How does a small protein grip a surface that is oily in some places and charged in others? This site on a DUF403 domain-containing protein from Pseudomonadota mixes hydrocarbon side chains with acids, bases and histidines. A binder has to cover nonpolar surface without stranding polar groups away from water. Ours is an 88-residue minibinder with three helices.

Target: MNLRPIIAERVEHLCAAMGTALYQVQGVEEILAKYHSIAFKLSDSPTLQEINNEFDRNFSHTAGMLVGLLRNERGADDQIAKRLSEFVDERAWLVHKLRRTDYLSLRDESGFQAVMRRVAQLENECEQLIELFHSLLVEYFISLGTPREHIEKEHEKALREIYGE

Starting binder: GRPWTPEERTLFYVVLLMLYFAQRILAALDEEGDESEEAIERHLERNREQVRARLALEGVGSEENVERHLDRVRGIVRDLLEIRRAAR

The two are predicted to dock like this:
């Protein structure tokens, strides 16, 4: 049996899945920087740009600092901090390790499907984390005294501006 | 609902950012003990360049957008002051 065409097809499917997951990983990176800049008010200077630069230089280190901040604010056993910590590890696997550590898994159907499932699980977790951190920003403003209905009203007004209503 | 488009996410973030500036102005009004329209306008001007800078990072920092969002901040400050007064 010639495995070369089968492995080539599996690599093509894996690369497509990795690309989709990476796009969603970038969405998580964006909301993390935005959340950090608002919720942890470190200075009046343009902190979002500085935070974006730190994520660009070393994501794992900068996200690890954010995990620490969440644990200090919310508790050592905080589930959001735990999910973020696990995301950092899965992102590092996708971006830096998958090709080197999982290439031989593509030789059999079981190994290929396991890698594909892990990539799909990461993509799904990214979608959930993006929604979660948007919700944390809303909760932050509610904690400052802004009624939820006022936040919703302002968002609806802004949507009407885009859609011309 | 359905997942938001990138444009809808950006707009939601910009709204949350304007809420952030409104909260900063409310805190400053509280510190001064002055909720007059003149005090609101003074603090809007003090925050204009930071609003511009943050909007520019989102790709929406044109003069027209800066003025639009300063108007939004002004409206939010007024709305939140009314809510606070009614709660007393």
């Amino acid at each position: 049996m010639n495995l070369r065409p089968i492995i080539a097809e599996r690599v093509e499917h894996l690369c497509a899945a990795m690309g989709t997951a990476l796009y969603q990983v970038q969405g998580v990176e964006e909301i993390l920087a935005k959340y950090h800049s608002i919720a942890f008010k470190l200075s009046d200077s343009p902190t979002l740009q500085e935070i974006n630069n730190e994520f660009d230089r070393n994501f794992s280190h900068t996200a690890g600092m954010l995990v620490g901040l969440l644990r200090n604010e919310r508790g050592a056993d905080d589930q959001i901090a735990k999910r973020l910590s696990e995301f950092v590890d899965e992102r590092a696997w996708l971006v830096h390790k998958l090709r080197r550590t999982d290439y031989l898994s593509l030789r059999d159907e079981s190994g290929f499907q396991a890698v594909m499932r892990r990539v799909a699980q990461l993509e799904n977790e990214c979608e959930q984390l993006i929604e979660l951190f948007h919700s944390l920003l809303v909760e932050y403003f509610i904690s400052l005294g802004t009624p939820r209905e006022h936040i919703e009203k302002e968002h609806e007004k802004a949507l009407r501006e885009i859609y011309g209503e | 609902g359905r997942p938001w488009t990138p444009e809808e996410r950006t707009l939601f973030y910009v709204v949350l950012l304007m809420l952030y500036f409104a909260q900063r102005i409310l805190a400053a009004l509280d510190e001064e003990g002055d909720e007059s329209e003149e005090a609101i306008e003074r603090h809007l001007e003090r925050n204009r360049e930071q609003v511009r800078a943050r909007l520019a990072l989102e790709g929406v920092g044109s003069e027209e957008n800066v003025e639009r969002h300063l108007d939004r901040v002004r409206g939010i400050v007024r709305d939140l002051l009314e809510i606070r007064r009614a709660a007393r």

Every structure and every effect on binding here is a prediction, presumably a reasonable guess, and none has been measured. Each step makes one swap in the template, the best binder so far.

## Arginine 72

What happens with R72->I, on the binder's third helix? The swap is expected to reduce affinity, so the template stays. Arginine forms salt bridges with the target's E154 and E161, whereas isoleucine only grazes E154. A short, uncharged branch has little to offer two carboxylates, which probably explains the loss.

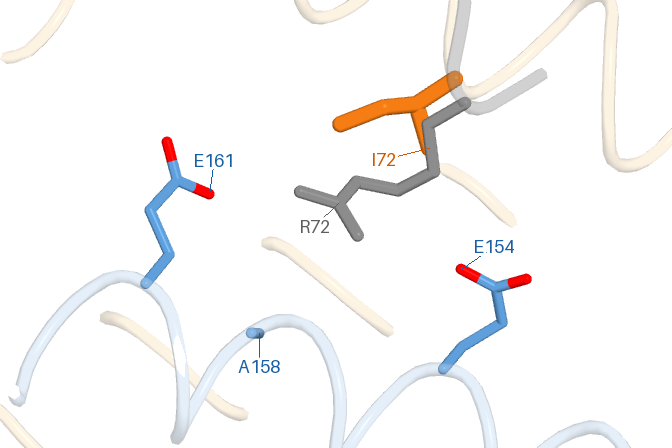
R72->I beside target E154, A158 and E161, with the old side chain in gray, the new one in orange and target residues in blue. In every panel, a dashed line is a polar contact in that particular model; some don't hold up in repeat predictions, and the text doesn't count them.

## Glutamate 58

How does E58->Y fare on the second helix? It is predicted to be very harmful and is discarded. Glutamate makes a salt bridge with target K34. Tyrosine still lies against that lysine but has no negative charge to pair with it, and elsewhere binder L80 loses contact with target T146. Touching K34 is apparently a poor substitute for balancing its charge.

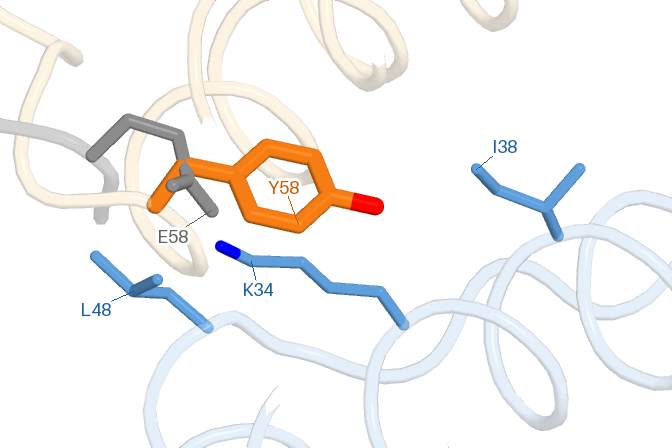
E58->Y with target K34, I38 and L48.

## Tyrosine 13

Can one ring stand in for another, as in Y13->H on the first helix? Here affinity is expected to fall sharply, and tyrosine stays. It rests against both K34 and I38 of the target, while histidine keeps only K34. The smaller, more polar ring seems unable to cover the nonpolar surface of the isoleucine.

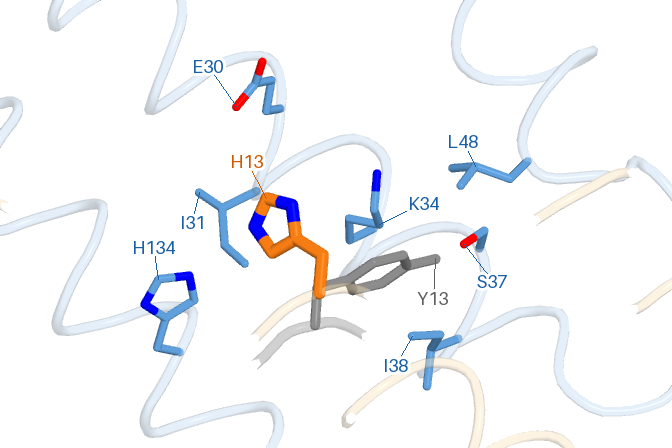
Y13->H among target residues including K34, S37, I38 and H134.

## Arginine 68

What does R68->L do on the third helix? The prediction is that it is harmless, though with no gain the template is unchanged. Both arginine and leucine merely brush target E161. Compare binder R72: an arginine near an acid seems to matter when it actually forms a salt bridge, and much less when it is only in the neighborhood.

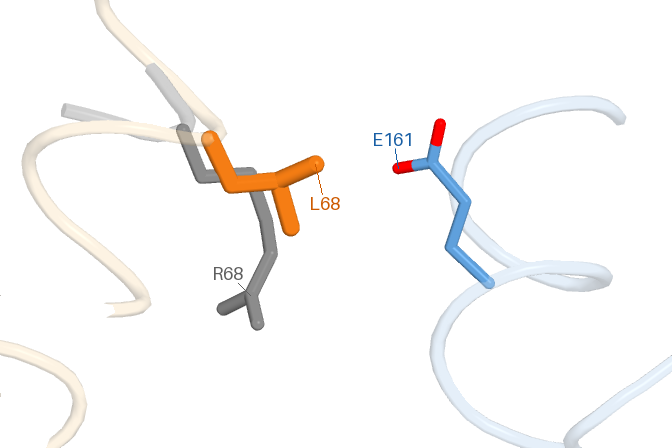
R68->L next to target E161.

## Position 58 again

And what of E58->A, with just a methyl group on the second helix? This is expected to reduce affinity greatly, and glutamate is retained. The salt bridge to target K34 disappears, and alanine makes no lasting contact with the target. A large replacement and a small one have now both done badly, which points to the missing charge as the common cause.

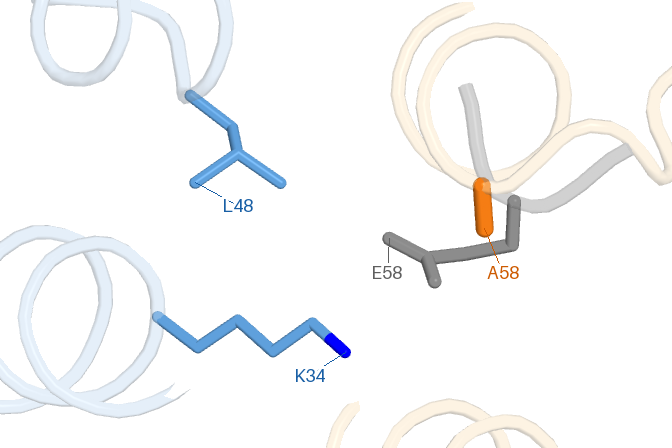
E58->A with target K34 and L48.

## Glutamine 23

Where does Q23->H, on the first helix, leave us? It is predicted to be helpful, and H23 enters the template. Glutamine touches target L144 and hydrogen-bonds to T146. Histidine does both and also settles against F141. A flat ring with polar nitrogens plausibly suits this border between oily side chains and a hydroxyl-bearing loop residue. The gain comes even though binder R72 loses its salt bridge to target E154.

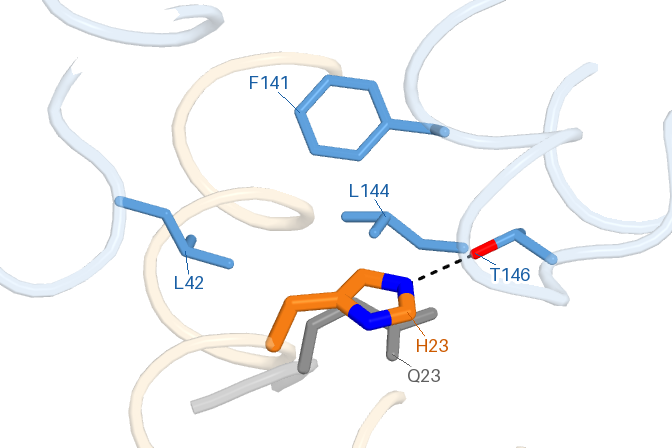
Q23->H with target L42, F141, L144 and T146.

## Leucine 16

What follows from L16->G, in the middle of the first helix? A large drop in affinity is predicted, so leucine remains. It nestles against target L137 and F141, while glycine makes only glancing contact with I38 and F141. Removing the side chain probably leaves a hollow in the hydrophobic center of the interface. Glycine also tends to destabilize helices, and this step cannot separate the two effects.

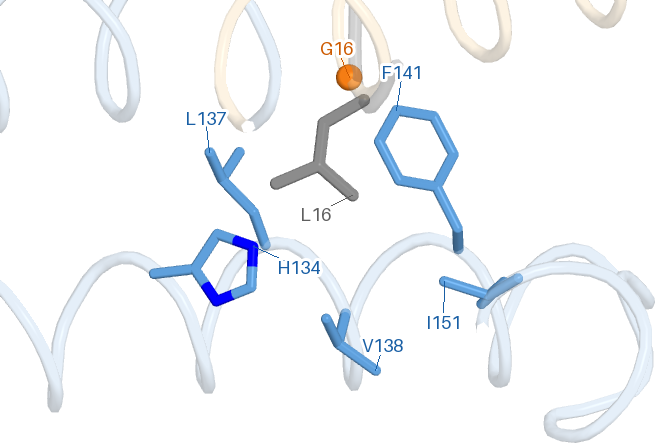
L16->G facing target L137, V138 and F141.

## Valine 15

How about V15->Q, one residue along the same helix? It is expected to leave affinity about where it is, and we keep valine. In the template, valine contacts target E154 and H155. Glutamine keeps E154 and adds a hydrogen bond to its backbone, but lets go of H155, and several other contacts rearrange. A new hydrogen bond need not be a net gain, perhaps because the amide gives up water to make it.

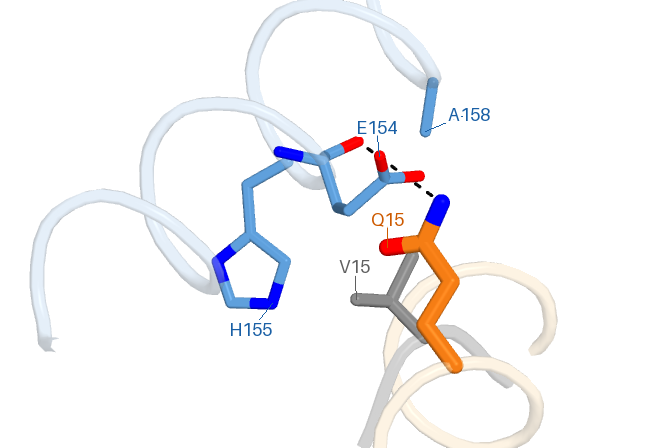
V15->Q with target E154, H155 and A158.

## Leucine 19

What comes of L19->Y, a turn further along the first helix? This swap is expected to enhance affinity, and it joins H23 in the template. Leucine contacts target F141 and I151. Tyrosine keeps both, extends to T146, H150 and E154, and hydrogen-bonds to both the side chain and the backbone of H150. Its ring likely serves the oily part of the pocket while its hydroxyl serves the polar rim. Meanwhile binder L16 picks up target V138, and binder R72 regains its salt bridge with E154.

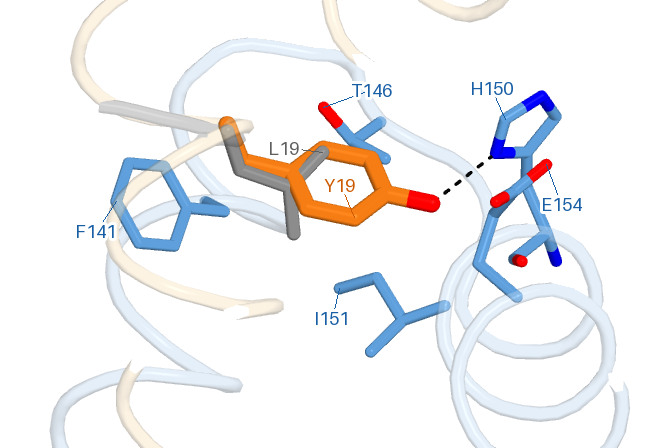
L19->Y with target F141, T146, H150, I151 and E154.

## Position 13 again

What does a larger ring do on the first helix, with Y13->W? It is predicted to be harmless but no better, so tyrosine stays. Tryptophan preserves the contacts with target K34 and I38 and adds L137. Set beside histidine, this suggests that the position needs a ring big enough to span K34 and I38, with little reward for going further.

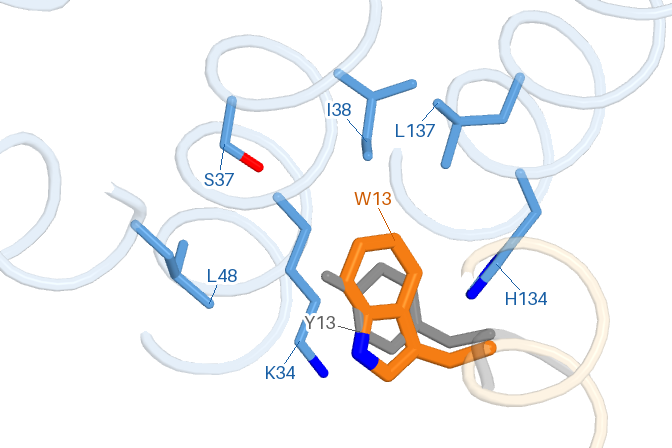
Y13->W with target K34, I38, L137 and nearby residues.

## Position 19 again

What if the first helix carries Y19->I? The change is predicted to be harmful, and Y19 is kept. Isoleucine touches only target F141 and I151, as the original leucine did. The hydrogen bonds to H150 go, as does the contact between binder L16 and target V138. Both aliphatic residues trail tyrosine, which supports the value of its reach and hydroxyl without telling us which counts more.

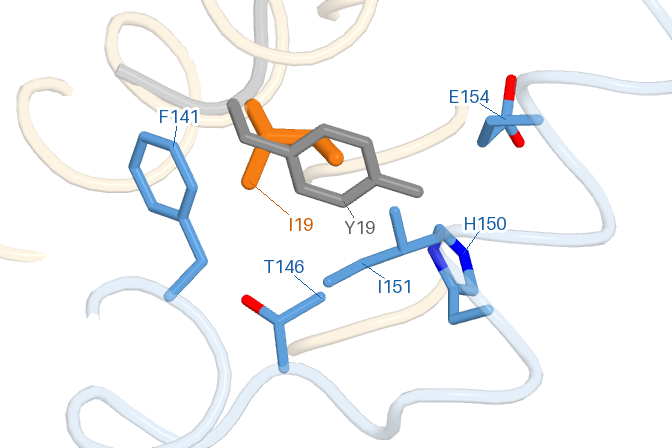
Y19->I with target F141, T146, H150, I151 and E154.

## Tyrosine 20

How is Y20->H received, next door on the first helix? Little change in affinity is expected, and the template stands. Both rings lie against target I38, L42 and F141. The same swap at binder position 13 costs a contact with I38, whereas here histidine keeps all three partners, which may be why it is tolerated.

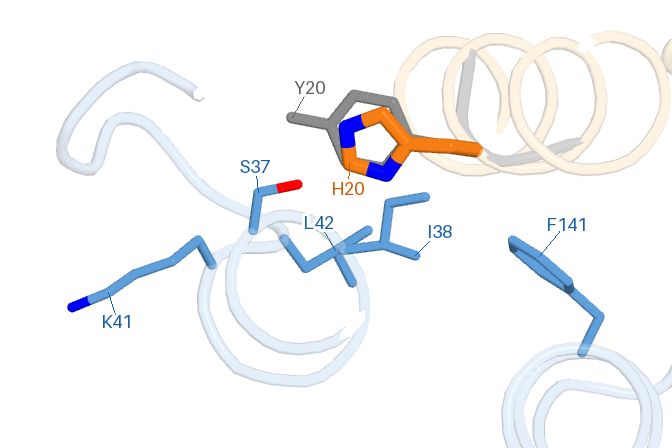
Y20->H with target I38, L42, F141 and their neighbors.

## Aspartate 79

What is the effect of D79->Y on the third helix? It is predicted to be neutral and is not carried forward. Aspartate touches and hydrogen-bonds to target H150, but sits close to the like charge of E154. Tyrosine removes that repulsion and contacts P147 and H150, yet gives up the hydrogen bond, and binder I76 loses its contact with H150. The gains and losses may simply cancel.

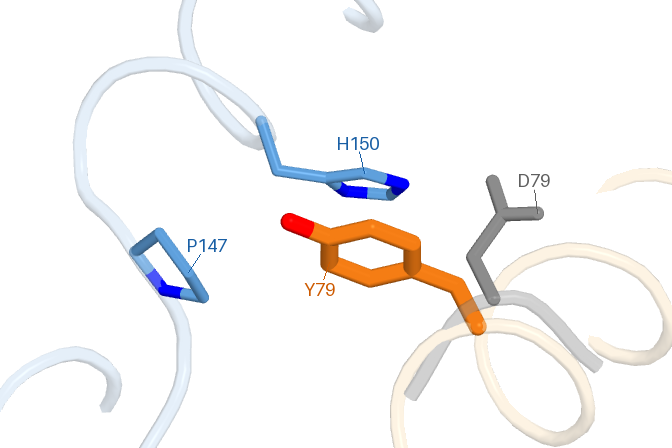
D79->Y beside target P147 and H150.

## Arginine 54

What does R54->L mean for the second helix? We expect reduced affinity, so arginine stays. It hydrogen-bonds to target S37 and leans on L48, and leucine retains only L48. Binder Y20 also loses contact with target I38. Arginine seems to do two jobs here, with a hydrocarbon stem for packing and a polar tip for the serine, and leucine can do only the first.

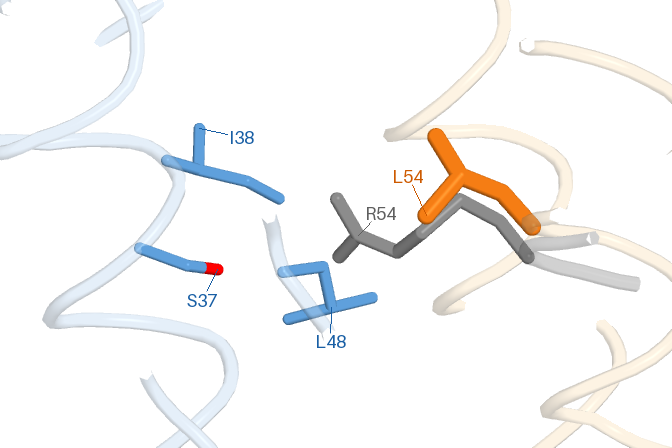
R54->L with target S37, I38 and L48.

## Tryptophan 4

What about W4->Q, in the loop before the first helix? It is predicted to be harmless, with no advantage that would change the template. Tryptophan rests on target H155, while glutamine finds no persistent partner. Binder E8 gains a contact with target L159. Even a big aromatic side chain can apparently be dispensable when it sits on a loop at the edge of the interface.

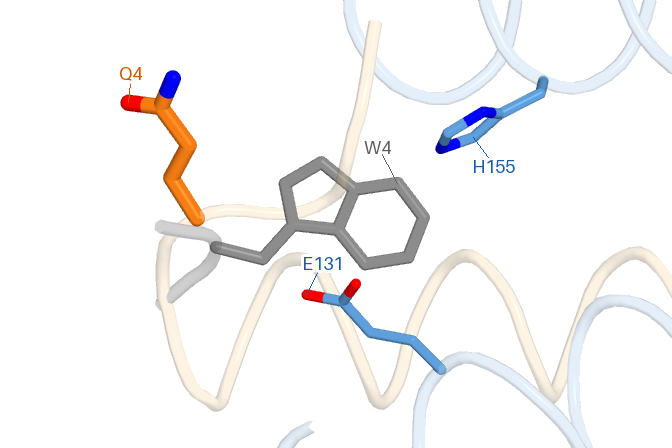
W4->Q near target E131 and H155.

## What this target wants

The best design carries L19->Y/Q23->H. It is predicted to bind far better than the starting binder, and its interface is modelled with confidence.

Final binder: GRPWTPEERTLFYVVLLMYYFAHRILAALDEEGDESEEAIERHLERNREQVRARLALEGVGSEENVERHLDRVRGIVRDLLEIRRAAR

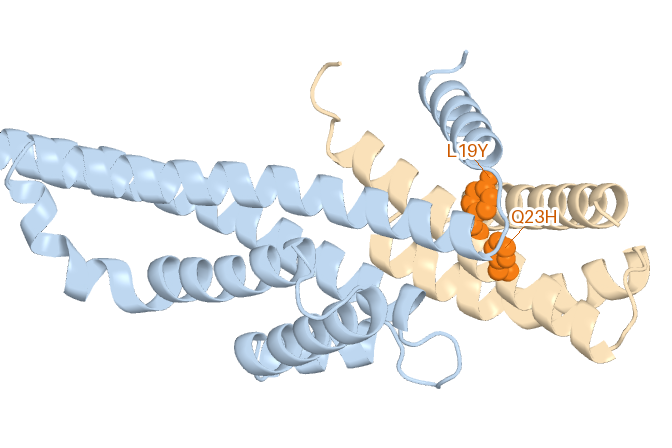
The whole final complex, with the target in pale blue, the binder in pale orange and the side chains that differ from the start as orange spheres.

The predictions favor a first helix that covers the target's hydrophobic patch. That means a substantial nonpolar side chain at binder position 16, against target L137, V138 and F141, and a large aromatic, tyrosine or tryptophan, at 13, across K34 and I38. Where the patch meets polar groups, they favor rings that can also hydrogen-bond: binder Y19 to target H150, and binder H23 to target T146. Binder L11 and F12 add further packing in the model, though neither is tested.

Around that center, the predictions favor specific polar partners: binder E58 for target K34, binder R72 for target E154 and E161, and binder R54 for target S37. Binder positions 4, 15, 20, 68 and 79 each tolerate the one alternative tried. The changes to avoid are removing the acid at 58, shrinking 13 to histidine or 16 to glycine, making 19 aliphatic, and trading the arginine at 54 or 72 for a hydrocarbon.